# Substitutions in a minibinder against a YbaB/EbfC family protein

The starting design is a three-helix minibinder of 73 residues. Its target is a nucleoid-associated protein of the YbaB/EbfC family from the Patescibacteria group. All structures and outcomes here are computed predictions, not experimental measurements.

Target sequence: MFNPLKGLGEINELRKQAQALQNALKEILIVEEKGRARIELSADMKIHSVKINEEEYSDLRDALNDAIEKAQKRAAQKMQEMGGLGGLLGGK

Starting design: SPTPYDELFRRLAEVVERRAPGGGTEREREIRRVFELLREAHDAYRRAREGGEDVSALARRFLRVVFELLDLL

Binder helices 1 and 3 lie along a helix near the target's N-terminus. Binder P4, Y5, L8, V15, L63, F67, L70 and L73 cover a nonpolar stripe formed by target I11, L14, A18 and L21. Alongside it, binder R11, R18 and D71 form salt bridges with target E13, E10 and R15, respectively.

Each variant is made from, and compared with, the best design so far, called the template. Residues belong to the binder unless marked as the target's.

1. R becomes Q at position 19 in helix 1, and L becomes W at 70 in helix 3. R19 touches target I11 and hydrogen-bonds to the backbone of target G7, while L70 lies against target L14 and R15. This variant shows a large loss in predicted affinity. It cannot be placed reliably on the target, so its contacts are unknown. Tryptophan may crowd the stripe, or glutamine may lose the backbone bond.

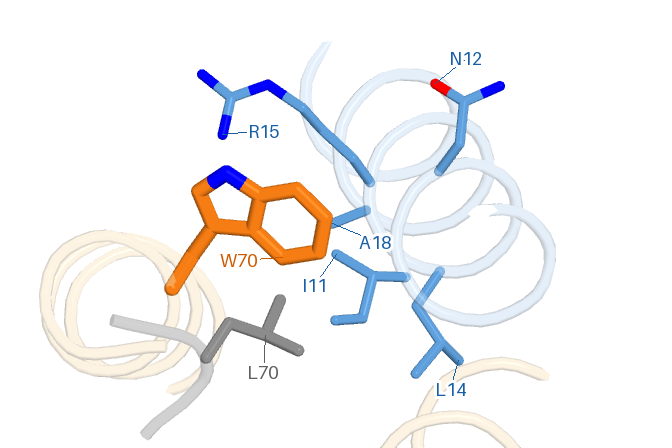
L to W at position 70 near target L14 and R15, with the old side chain gray, the new one orange and target residues blue. Only one of the repeated predictions is pictured each time, with dashes for its possible hydrogen bonds; the text counts only contacts that most of the models share.

2. In helix 2, R becomes Y at position 33 and L becomes R at 37. The old residues graze target Q80 and M79, respectively. Put simply, the binder is predicted to stick about as before, and the template stays. Y33 rests on target G83, while R37 remains marginal to target M79, apparently adding little to the interface.

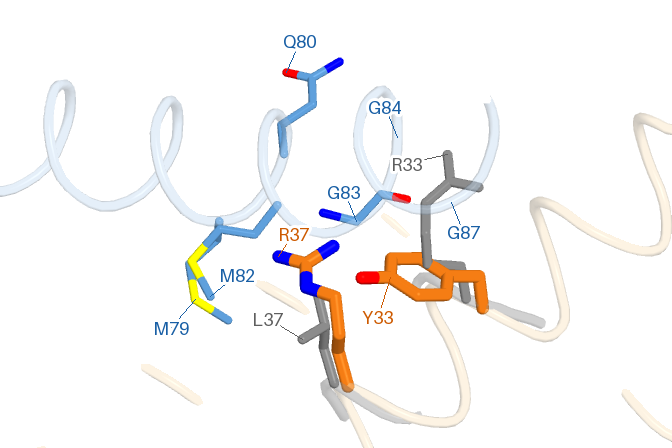
R to Y at position 33 and L to R at 37, near target M79, Q80 and G83.

3. E becomes R at position 36, L becomes A at 37, and A becomes Q at 59. E36 has no lasting contact, while L37 and A59 skim target M79 and L25. The modelled affinity is probably indistinguishable from the template's. Q59 meets target L25, but A37 loses contact, R36 approaches the like-charged target K92, and L70 loses its backbone hydrogen bond to target R15. These effects may cancel.

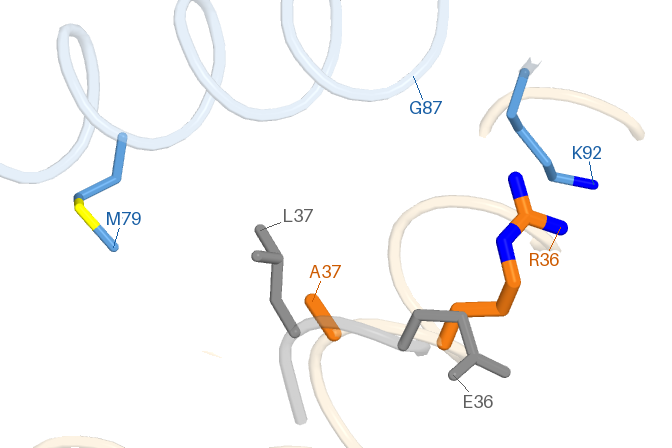
E to R at position 36 and L to A at 37, near target M79 and K92.

4. E becomes S at position 40, L becomes M at 63, and D becomes Q at 71. E40 grazes target G87, L63 nestles among target A18, L21 and Q22, and D71 pairs with target R15. The combination is a large predicted loss for binding. No dependable bound arrangement emerges. Disturbing a central leucine while removing a salt bridge is a plausible cause, though the effects cannot be separated.

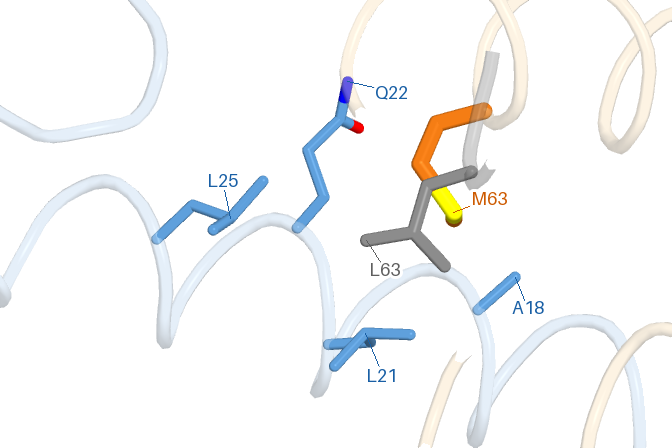
L to M at position 63, near target A18, L21 and Q22.

5. E becomes R at position 36, R becomes N at 60, and R becomes M at 61. Only R60 has steady contacts, touching target D44 and M45 and hydrogen-bonding to target Q72 and the target D44 backbone. The variant shows a gain in predicted affinity and becomes the template. N60 still meets target D44, R36 grazes target G84, and M61 and L37 engage target M79 and Q80, respectively. Methionine may help establish a second nonpolar patch, on the target's later helix.

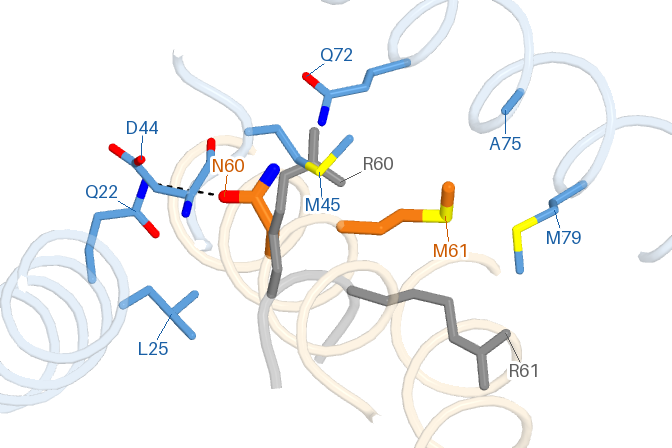
R to N at position 60 and R to M at 61, near target D44, Q72 and M79.

6. R becomes D at position 18, N becomes R at 60, and L becomes V at 70. R18 pairs with target E10, N60 touches target D44, and L70 covers target I11, L14 and R15. In short, the binder is expected to stick less tightly. R60 recovers its hydrogen bonds and pairs with target E69, but D18 forfeits the salt bridge, V70 reaches only target R15, and R19 loses its bond to target G7. Losses along the first target helix probably outweigh the added contacts.

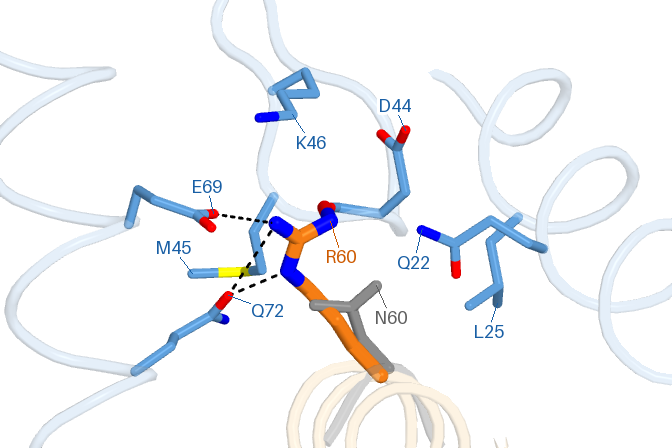
N to R at position 60, near target D44, M45, E69 and Q72.

7. L becomes A at position 37, and A becomes Q at 59. L37 contacts target A76, M79 and Q80, while A59 skims target L25. Binding is computed to be probably tighter, and both substitutions are kept. A37 still touches target M79 and Q80, Q59 meets target L25, A41 reaches target M79, and M61 adds target A75 and A76. Alanine may let the helices settle closer. This design differs from variant 3 only by N60 and M61, so the benefit seems to depend on those neighbours.

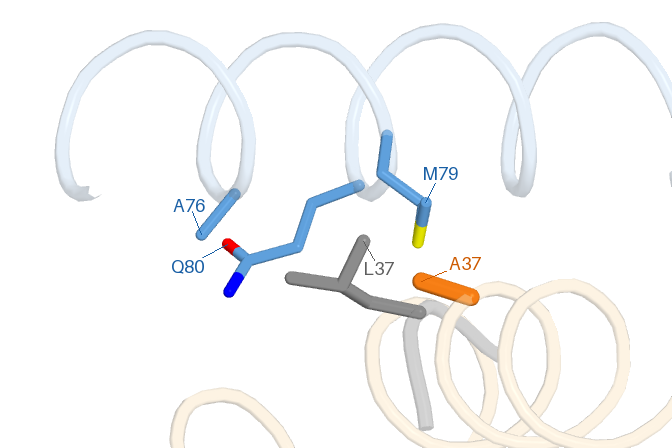
L to A at position 37, near target A76, M79 and Q80.

8. E becomes T at position 7, and F becomes Q at 67. E7 brushes target Q17, and F67 lies over target A18 and Q19. The pair is predicted to be binding-neutral and is not kept. T7 makes no lasting contact, while Q67 hydrogen-bonds to target R15, perhaps compensating for the missing ring.

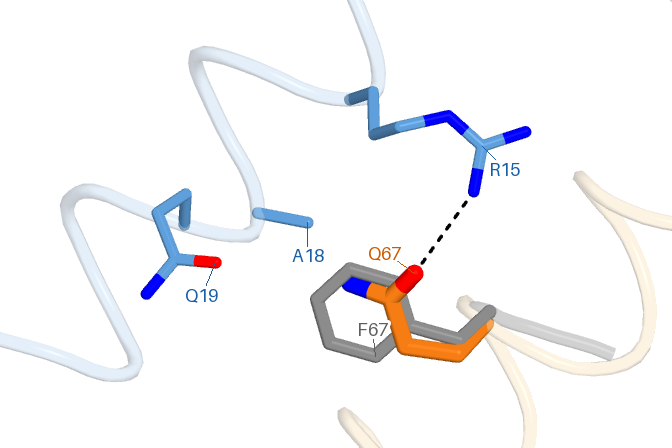
F to Q at position 67, near target R15, A18 and Q19.

9. E becomes K at position 40, and F becomes S at 67. E40 grazes target G83, while F67 covers target A18 and Q19. This variant shows essentially no change in predicted affinity, and the template stands. K40 lies against target M82 and G83, and R19 pairs with target E10, but S67 hardly reaches the target and A41 leaves target M79. Again, other contacts may make up for the ring.

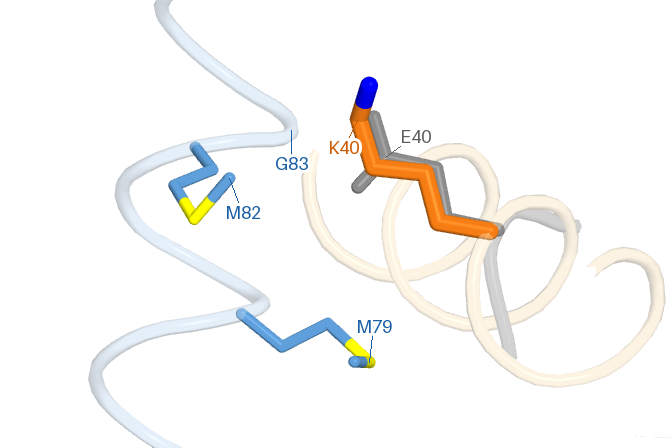
E to K at position 40, near target M79, M82 and G83.

10. R becomes E at position 11, and A becomes L at 37. R11 pairs with target E13, hydrogen-bonds to target Q17 and touches target L14; A37 meets target M79 and Q80. Put simply, the modelled binder sticks less tightly. E11 loses both polar interactions, and although L37 reaches target A76, both it and A41 lose target M79. An acid near target E13 and renewed bulk at 37 could each contribute.

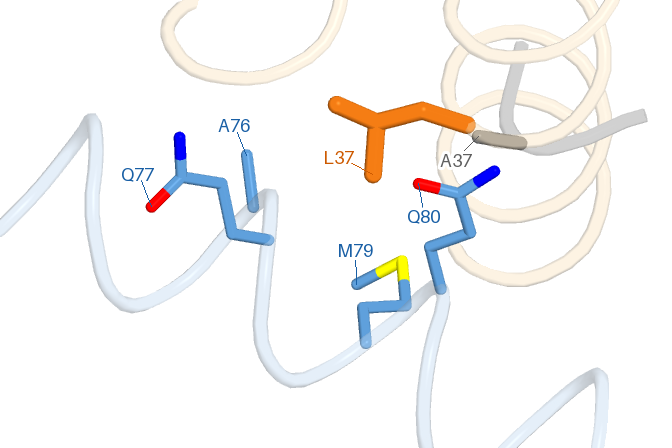
A to L at position 37, near target A76, M79 and Q80.

11. R becomes E at position 11, L becomes R at 12, and L becomes Y at 63. R11 engages target E13, L14 and Q17, L12 skims target L14, and L63 sits among target A18, L21 and Q22. The prediction flags this variant as probably far looser than the template. Its placement is too uncertain to assign contacts. Tyrosine may overfill its site, and the charge changes may unsettle helix 1.

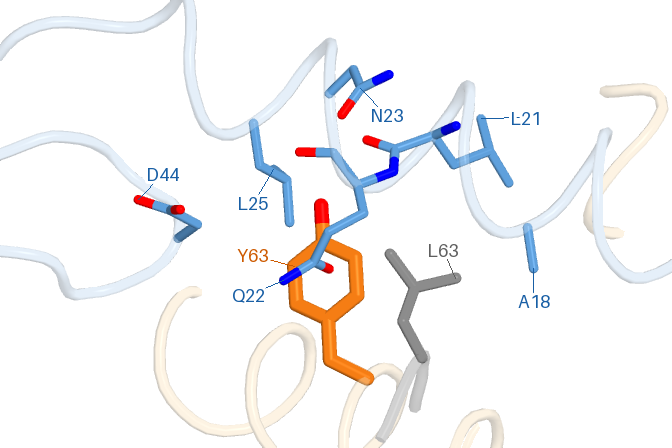
L to Y at position 63, with the variant laid onto the earlier design's pose, near target A18, L21 and Q22.

12. E becomes Q at position 7, F becomes I at 67, and E becomes F at 68. E7 brushes target Q17, F67 covers target A18 and Q19, and E68 hydrogen-bonds to target Q80. The set is a predicted loss for binding. Q7 and I67 make only glancing contacts, F68 touches target Q80 without the bond, and A41 leaves target M79. Since positions 7 and 67 tolerate other substitutions, suspicion falls on 68, without proof.

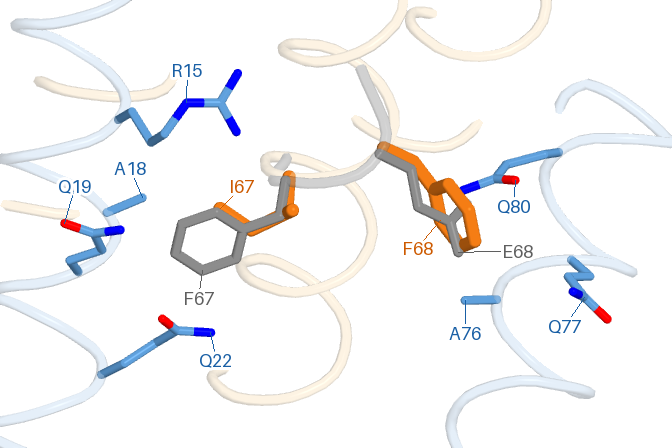
F to I at position 67 and E to F at 68, near target A18, Q22 and Q80.

13. In helix 3, A becomes W at position 57 and Q becomes F at 59. A57 skims target M45, and Q59 rests against target L25. The variant shows a loss in computed affinity. F59 keeps the contact with target L25, while W57 only grazes target M45, Q72 and A75. These contacts do not explain the loss.

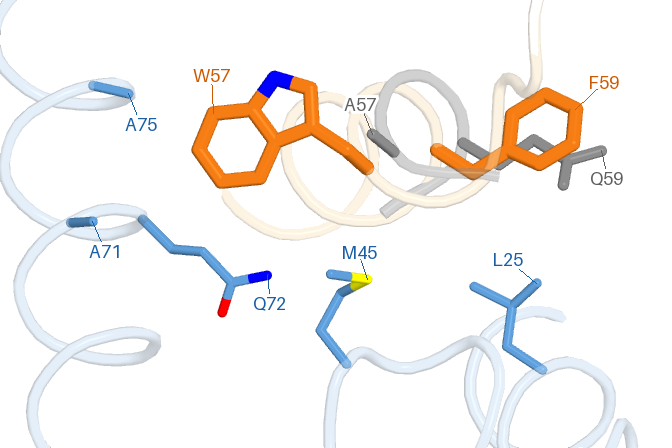
A to W at position 57 and Q to F at 59, near target L25, M45 and Q72.

14. E becomes R at position 30, R becomes V at 39, and M becomes E at 61. Only M61 has steady contacts, with target A75, A76 and M79. In short, the binder is predicted to hold less tightly. Positions 30 and 39 stay out of contact, and E61 retains only target A76. A37 loses target Q80, A41 loses target M79, and R64 loses a salt bridge with target E69. A charge in this nonpolar patch is the likeliest cause.

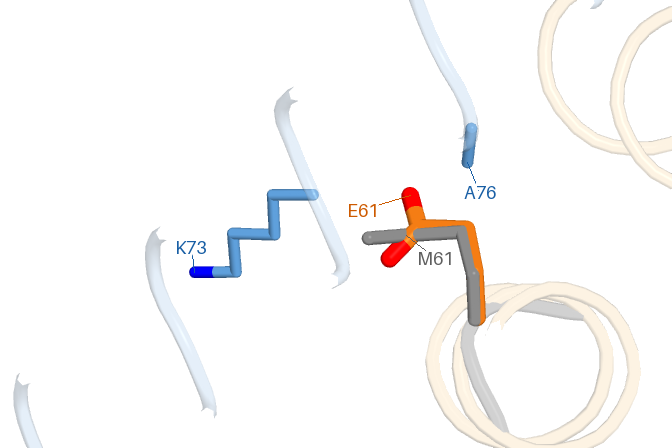
M to E at position 61, with the old binder laid onto the new pose, near target K73 and A76.

15. E becomes T at position 7, S becomes T at 56, and L becomes Q at 58. E7 and S56 brush target Q17 and A43, respectively, and L58 has no steady contact. The modelled binding is probably tighter, and this variant becomes the template. T56 rests against target A43, whose backbone gains a hydrogen bond from N60. T7 and Q58 make no lasting contact, and L8 leaves target Q17. Threonine's extra methyl group may improve the fit against this target loop, though its effect is not isolated.

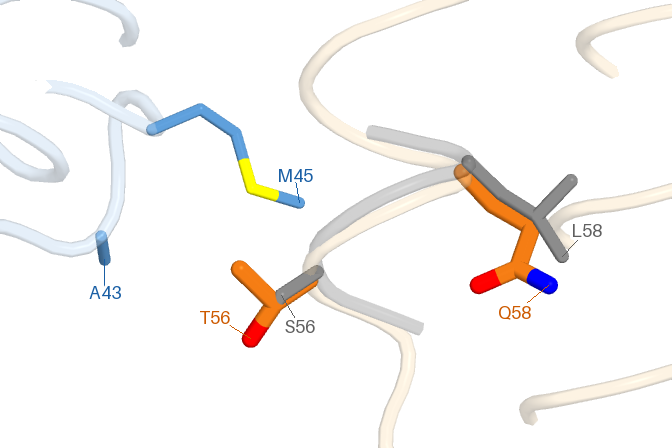
S to T at position 56 and L to Q at 58, near target A43 and M45.

16. Y becomes F at position 5, and A becomes E at 57. Y5 lies against target L21, and A57 skims target M45. The pair is binding-neutral in the prediction and is not kept. F5 preserves the contact, suggesting that the hydroxyl is dispensable, while E57 has no steady partner on the target.

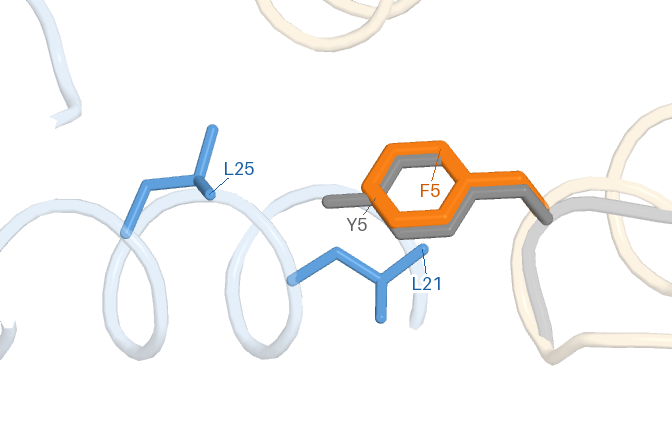
Y to F at position 5, near target L21 and L25.

The best design overall is variant 15, predicted to bind far better than the starting design. It carries T7, R36, A37, T56, Q58, Q59, N60 and M61, accumulated through variants 5, 7 and 15.

Final design: SPTPYDTLFRRLAEVVERRAPGGGTEREREIRRVFRALREAHDAYRRAREGGEDVTAQQNMFLRVVFELLDLL

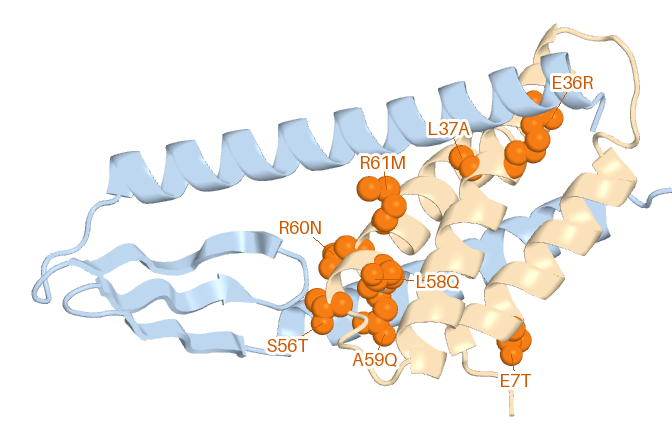
The whole final complex, with the target pale blue, the binder pale orange and side chains that differ from the start as orange spheres.

The predictions favor a binder that covers three parts of this target. Along the first target helix, they favor nonpolar side chains on the stripe, including leucines at 8, 63 and 70 and an aromatic ring at 5, flanked by R11, R18, R19 and D71 as polar partners. Position 67 can accept glutamine or serine. On the later target helix, they favor nonpolar M61 with small A37 and A41 around target A75, A76 and M79, bordered by R64 pairing with target E69 and E68 bonding to target Q80. At target A43 to M45, they favor compact polar T56 and N60, with Q59 against nearby target L25.

The predictions disfavor variants with acids at 11, 18 or 61, replacements for leucine at 63 or 70, or leucine restored at 37 beside M61. They also disfavor variants with aromatic rings at 68, or at 57 and 59 together. Each caution comes from substitutions made in combination, so it applies less surely to any one alone.